The target was a DUF1642 domain-containing protein from the Terrabacteria group.

Target sequence: MRSKKEKLYTVEIPNPNDKYCMNALKRLPSGKIQLVLLHRSNTRYFKNEEYQLTESEIKQDFEWAWQFAKPVEEK

Starting antibody Fv, with heavy (H:) and light (L:) chains each numbered sequentially: VH: QVQLVQSGAEVKKPGASVKVSCKASGYTFTDLIIHWVRQAPGQGLEWMGETDIKFDYITYNEKFKGKATMTRDTSTSTAYMELSSLRSEDTAVYYCTIEHRYILNSRYWGQGTLVTVSS VL: DIVMTQTPLSLSVTPGQPASISCRSSQSVVNSDGYTYLEWYLQKPGQSPKLLIYKVSNRASGVPDRFSGSGSGTDFTLKISRVEAEDVGVYYCFQGTYNPLTFGQGTKLEIK

Computed backbone of the complex, before any changes:
Amino acid sequence: MRSKKEKLYTVEIPNPNDKYCMNALKRLPSGKIQLVLLHRSNTRYFKNEEYQLTESEIKQDFEWAWQFAKPVEEK
Amino acid sequence: QVQLVQSGAEVKKPGASVKVSCKASGYTFTDLIIHWVRQAPGQGLEWMGETDIKFDYITYNEKFKGKATMTRDTSTSTAYMELSSLRSEDTAVYYCTIEHRYILNSRYWGQGTLVTVSS
Amino acid sequence: DIVMTQTPLSLSVTPGQPASISCRSSQSVVNSDGYTYLEWYLQKPGQSPKLLIYKVSNRASGVPDRFSGSGSGTDFTLKISRVEAEDVGVYYCFQGTYNPLTFGQGTKLEIK
């Protein structure tokens, strides 16, 4: 039953009103997905697994944001 | 194939400025975080700062704030670091190195640029 | 600034023998997300540095399994289970958690 490693995505939504901010989808400790506002000074957020989401996690409550999903790969 | 090509070696007099370039290919340039690292002759590595290319957001090591100016040109996929008011202790090899926002743990280094400051 | 202290600074090893390099940080390098962005680099003579280990213990692509990283908090170790001639160079630990990002002073590995 346990699936292989699922493909992960980062969801980043530009903020046209503030070039120093963007919106991103984040997994909370509860497992719930939240839309958060990030300042560009958070230069390392992309390394954090809480911003690396599966397709099903994104589409549960944020299917409209799927168009912004970028696949994440390990080198 | 990912490649970082830096500008050639430079010899400068004290008080001058130098601008080192780092041209990236093989990745989408705006997905990169570009770091600058220096290595004085016979010495270790020292982090100078980074540029988040997508947002043109720069974080300097405080030691180099005011000395180093980091810029980028997305039309040529090139990052720059300019050092002003050069002194003999600025003699070093300067590296650019990248990481990719979406290809995790991808780390490539430029070949290094030797800057020699002598009177 | 977080000081990264490596020991030893120089290491001479007979081929086929193990090697171990210690890296200690002056304060915790654990990020608020719980991950430790501790890396190891090898700079071979005349070359640019190359990533060996990321996030304490993960080998970078193409790095042989004789290299392993371990540690937590402030104390980290790089081990080479069987040193080969191609492993010569200077090894650096690096913390990528807190600005300014900092390298250790380096450990030169030579073949005896």

All structures and outcomes below are computed predictions, not experimental measurements.

## Mutant 1: H:Y57→S and L:D33→S

H:Y57, in CDR-H2, rested against target R40, S41 and T43, while L:D33, in CDR-L1, touched target N48. With both replaced by serine, predicted affinity seemed about the same as that of the parent sequence, the best design so far, which was therefore kept.

H:S57 hydrogen-bonded to the backbone of target R40, and L:S33 to target E50. These polar contacts may have made up for the lost packing.

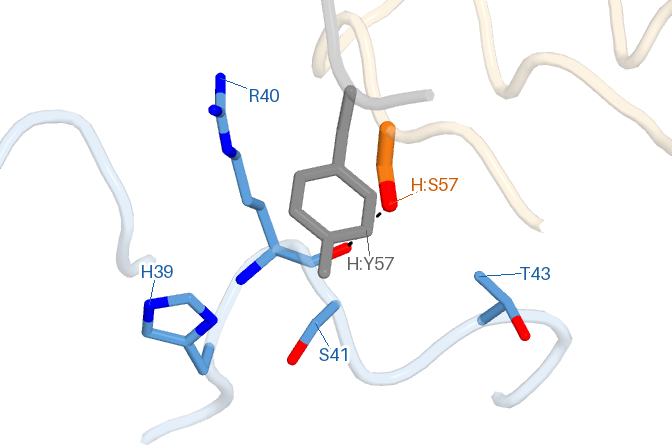
H:Y57→S beside target H39, R40, S41 and T43, with the old side chain in gray, the new one in orange and target residues in blue. Throughout, dashed lines are the polar contacts of just the one model drawn; some don't hold up in repeat predictions, and the text doesn't count them.

## Mutant 2: H:L104→F and L:L101→H

H:L104, in CDR-H3, lay against target V72 and made backbone-to-backbone hydrogen bonds with target E73 and K75. L:L101, in CDR-L3, touched target R44. Relative to the parent sequence, this mutant's predicted affinity was far lower, and it was dropped.

No reliable bound structure emerged. A bulky ring might have disturbed the backbone pairing, or histidine might have suited the neighboring arginine poorly, but this mutant could not separate the two.

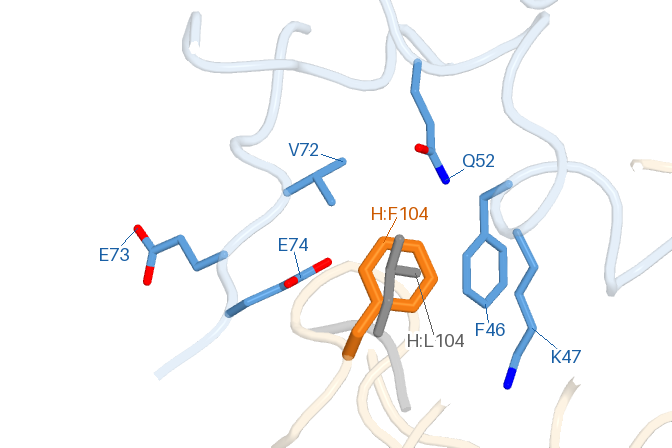
H:L104→F with target F46, K47, Q52, V72, E73 and E74.

## Mutant 3: L:L101→V

This swap shortened the leucine that leaned on target R44. The mutant was predicted to match the parent sequence as a binder and was not adopted.

Valine only grazed target R44, suggesting that close packing from this position contributed little.

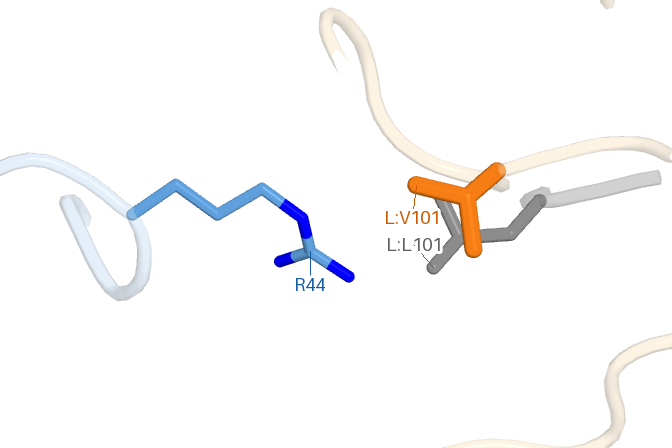
L:L101→V next to target R44.

## Mutant 4: L:S61→Q

L:S61, in CDR-L2, touched K75, the last residue of the target sequence. When the glutamine mutant was compared with the parent sequence, its modelled binding was judged about equivalent, so the parent stayed.

The longer side chain made only a glancing contact with target K75. A chain end is often mobile and may have offered little to grip.

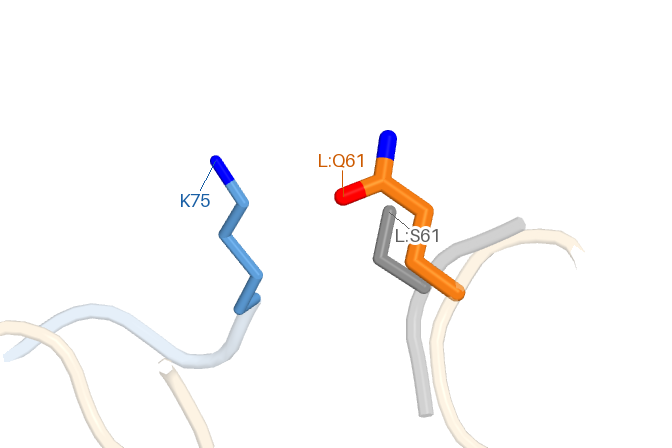
L:S61→Q next to target K75.

## Mutant 5: H:L104→P and L:Y35→P

H:L104 paired its backbone with target E73 and K75 and touched V72. L:Y35, in CDR-L1, lay against target E49 and hydrogen-bonded to it. Together, the prolines greatly hindered predicted binding and were discarded.

The complex could not be modelled with confidence. Proline has no backbone NH to donate, which made it a plausible problem at H:104, although neither swap was isolated here.

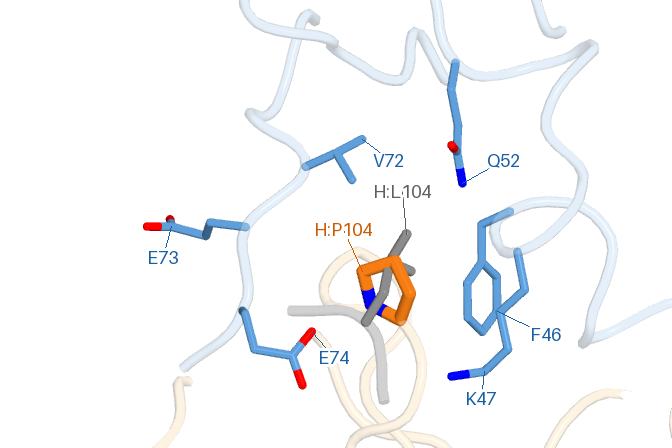
H:L104→P with target F46, K47, Q52, V72, E73 and E74.

## Mutant 6: H:E50→L

H:E50, in CDR-H2, formed a salt bridge with target R44 and a hydrogen bond with target T43. The leucine mutant's predicted affinity appeared far lower than that of the parent sequence, which was retained.

No dependable binding mode was found. Leucine can make neither interaction, so the swap probably deprived the arginine of an important countercharge.

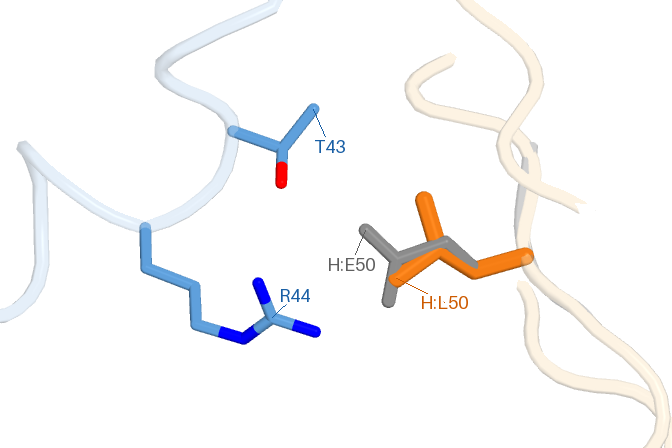
H:E50→L, laid onto the parent's pose, with target T43 and R44.

## Mutant 7: H:I33→R and L:N31→G

H:I33, in CDR-H1, sat against target F46, and L:N31, in CDR-L1, just brushed target N48. Predicted affinity for this pair was far below that of the parent sequence, and neither swap was kept.

The mutant's placement on the target was uncertain. Arginine may have been a poor substitute for a hydrophobic partner of target F46, especially with target R44 nearby. Glycine could also have loosened CDR-L1.

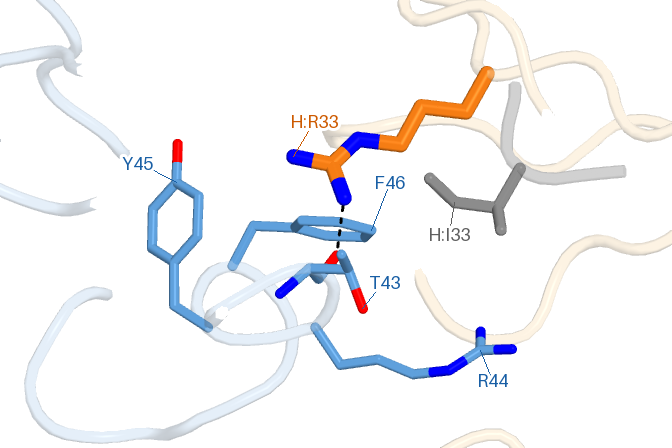
H:I33→R with target T43, R44, Y45 and F46.

## Mutant 8: H:L104→F

Here phenylalanine alone replaced the leucine that touched target V72 and paired with the backbone of E73 and K75. The parent sequence was predicted to be much the better binder and remained in place.

Again there was no trustworthy bound structure, so this swap was enough to account for the result of mutant 2. The position seemed to suit leucine's smaller, more flexible shape better than a rigid ring.

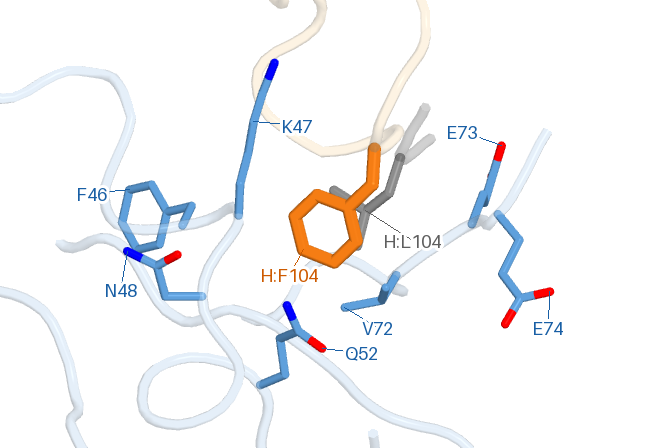
H:L104→F with target F46, K47, N48, Q52, V72, E73 and E74.

## Mutant 9: L:G96→E

L:G96, in CDR-L3, hydrogen-bonded to target R44 through its backbone. Set against the parent sequence, the glutamate mutant was judged better in modelled binding, and it became the new parent.

L:E96 kept the backbone bond, lay along target R44 and formed a salt bridge with target K47. Adding an acid between these basic residues probably outweighed the loss of the hydrogen bond from L:Y37 to target N48 and of the contact between L:S61 and target K75.

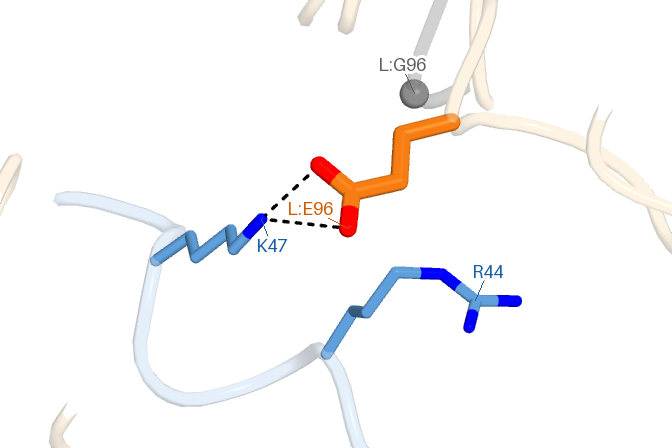
L:G96→E with target R44 and K47.

## Mutant 10: H:K54→I and H:N105→R

In the new parent, H:K54 of CDR-H2 only skimmed target E12, and H:N105 of CDR-H3 lightly touched target E74 and K75. This combination severely hindered predicted binding and was rejected.

H:I54 had no consistent target contact, H:R105 formed a salt bridge with target E74, and H:S106 lost its contact with target K75. These changes did not readily explain so large a drop, but they showed that a new salt bridge need not mean a better design.

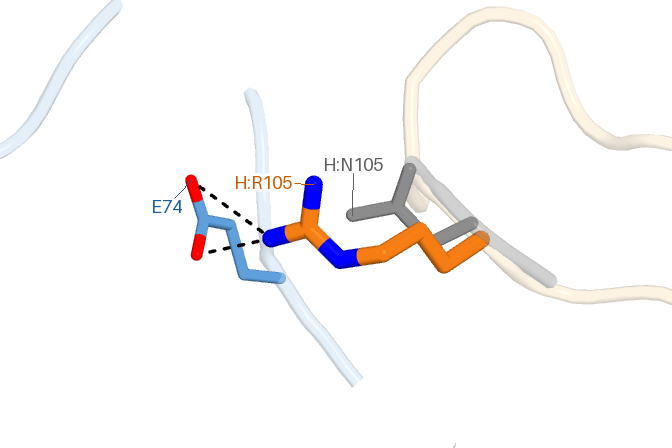
H:N105→R next to target E74.

## Mutant 11: H:Y57→W and L:Y35→P

H:Y57 now rested on target Y20, R40 and S41, and L:Y35 on target N48 and E49. The double mutant's predicted affinity appeared higher than that of the parent sequence, and both swaps were carried forward.

H:W57 spread across target Y20, C21, M22 and R40 and hydrogen-bonded to the backbone of K19. L:P35 retained contact with target N48, while H:R101 gained a salt bridge to target E12 and a hydrogen bond to Y45. The broad indole ring plausibly covered its patch better than tyrosine, though the credit belonged to the pair. That proline was tolerated at L:35 also pointed to H:L104→P as the likelier problem in mutant 5.

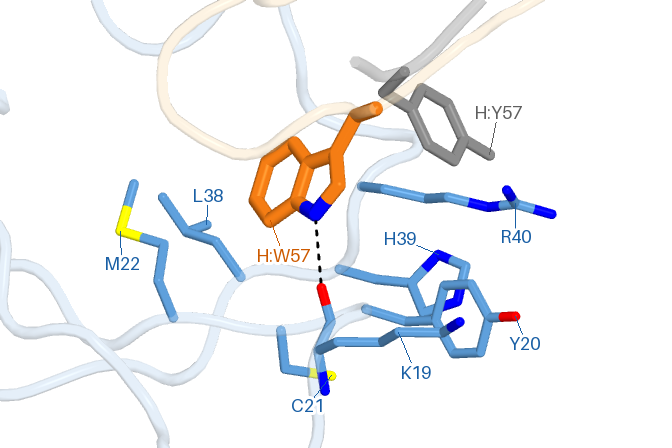
H:Y57→W with target K19, Y20, C21, M22, L38, H39 and R40.

## Mutant 12: H:L104→F, H:Y108→F and L:P35→S

H:L104 still touched target V72 and paired with the backbone of E73 and K75. H:Y108, in CDR-H3, lay against target K75 and hydrogen-bonded to it, and L:P35 touched target N48. Predicted affinity was far lower than for the parent sequence, so all three swaps were dropped.

H:F104 kept the backbone bonds and contacted target F46, Q52 and V72, but H:F108 and L:S35 had no lasting contacts. L:D33 also lost a salt bridge to target K26. Given mutant 8, H:F104 was a likely contributor despite its extra packing, and the other swaps may have added to the cost.

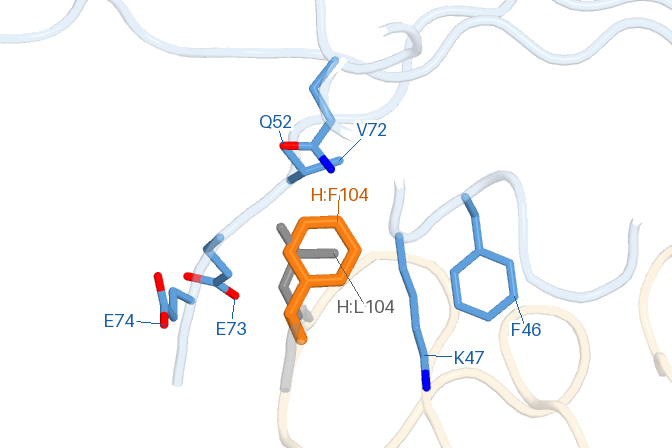
H:L104→F with target F46, K47, Q52, V72, E73 and E74.

## Mutant 13: L:Y37→F

L:Y37, in CDR-L1, lay against target R44 and K47 and hydrogen-bonded to the backbone of R44. Without its hydroxyl, the mutant was expected to bind about as well as the parent sequence, which was left unchanged.

L:F37 lost its contacts with target R44 but stayed against K47. The ring thus seemed to matter more than the hydrogen bond.

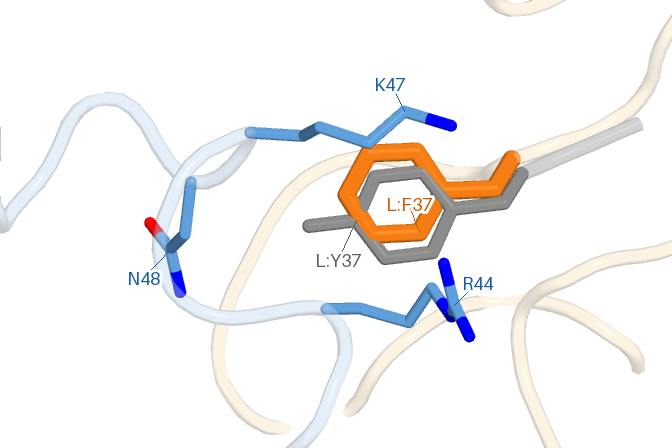
L:Y37→F with target R44, K47 and N48.

## Mutant 14: H:N105→F, L:Y37→F and L:L101→P

H:N105 hydrogen-bonded to target E74. L:Y37 touched target R44 and K47 and bonded to the R44 backbone, while L:L101 leaned on R44. In modelled binding, the triple mutant was judged better than the parent sequence and replaced it.

H:F105 packed against target K47 and E74, L:F37 against R44 and K47, and L:P101 only grazed R44. H:L104 gained packing with target F46 and E73, although H:E50 lost its hydrogen bond to T43. Aromatic rings can lie along the hydrocarbon stems of charged side chains, which made H:F105 a plausible contributor. L:Y37→F had been neutral alone, but neither of the other swaps was isolated.

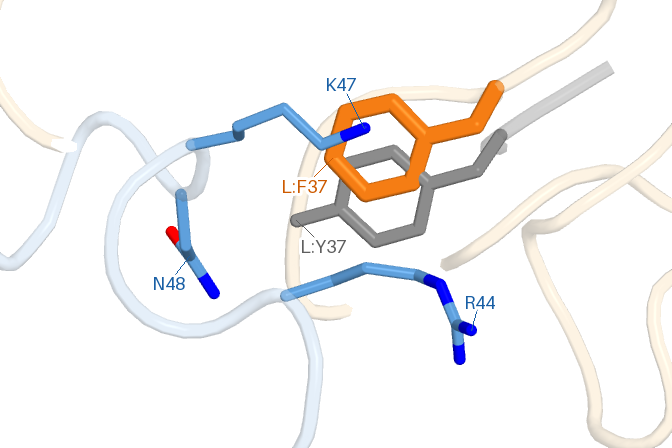
L:Y37→F with target R44, K47 and N48.

## Mutant 15: H:I33→T, H:K54→D and L:G34→H

H:I33 sat against target F46, H:K54 formed a salt bridge with target E12, and L:G34, in CDR-L1, brushed target N48. Together, these swaps hindered predicted binding, and the parent sequence was kept.

H:T33 scarcely reached target F46, and H:D54 made no stable contact, while L:H34 settled against target N48. H:W57 also lost its packing on target M22, and H:Y102 on E12. Reduced hydrophobic contact and an acid placed near target E12 were both plausible causes.

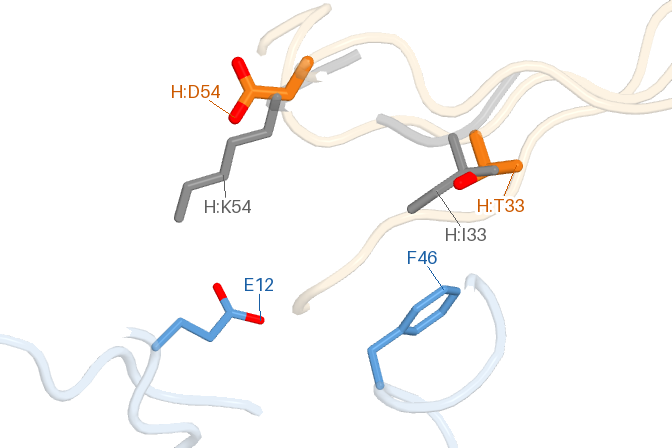
H:I33→T and H:K54→D with target E12 and F46.

## What the predictions favored

The best design overall was mutant 14, carrying H:Y57→W, H:N105→F, L:Y35→P, L:Y37→F, L:G96→E and L:L101→P. It was predicted to bind far better than the starting antibody, with a confidently modelled interface.

Final sequence: VH: QVQLVQSGAEVKKPGASVKVSCKASGYTFTDLIIHWVRQAPGQGLEWMGETDIKFDWITYNEKFKGKATMTRDTSTSTAYMELSSLRSEDTAVYYCTIEHRYILFSRYWGQGTLVTVSS VL: DIVMTQTPLSLSVTPGQPASISCRSSQSVVNSDGPTFLEWYLQKPGQSPKLLIYKVSNRASGVPDRFSGSGSGTDFTLKISRVEAEDVGVYYCFQETYNPPTFGQGTKLEIK

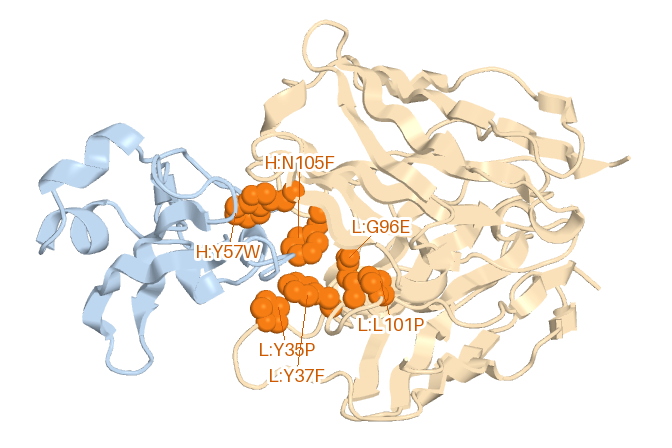
The whole final complex, with the target in pale blue, the binder in pale orange and side chains that differ from the start as orange spheres.

The predictions favored acids facing target R44 and K47. H:E50 paired with R44, H:E99 with K47, and L:E96 with both in the final design. The swaps at H:50 and L:96 gave single-change evidence for this preference. Target E12 was met by basic H:K54 and H:R101.

They also favored leucine at H:104, packed against target F46 and V72 with its backbone bonded to E73 and K75, and isoleucine at H:33 against F46. Tryptophan at H:57, over target Y20 to M22, and phenylalanine at H:105, against target K47 and E74, belonged to improved designs, though only in combination with other swaps. L:37 accepted either tyrosine or phenylalanine, L:61 accepted glutamine, and L:101 tolerated valine or proline.

The clearest changes to avoid were replacing the acid at H:50 with leucine and putting phenylalanine at H:104. On weaker evidence from combined swaps, the predictions also disfavored proline at H:104, polar or charged residues at H:33, and loss of the lysine at H:54.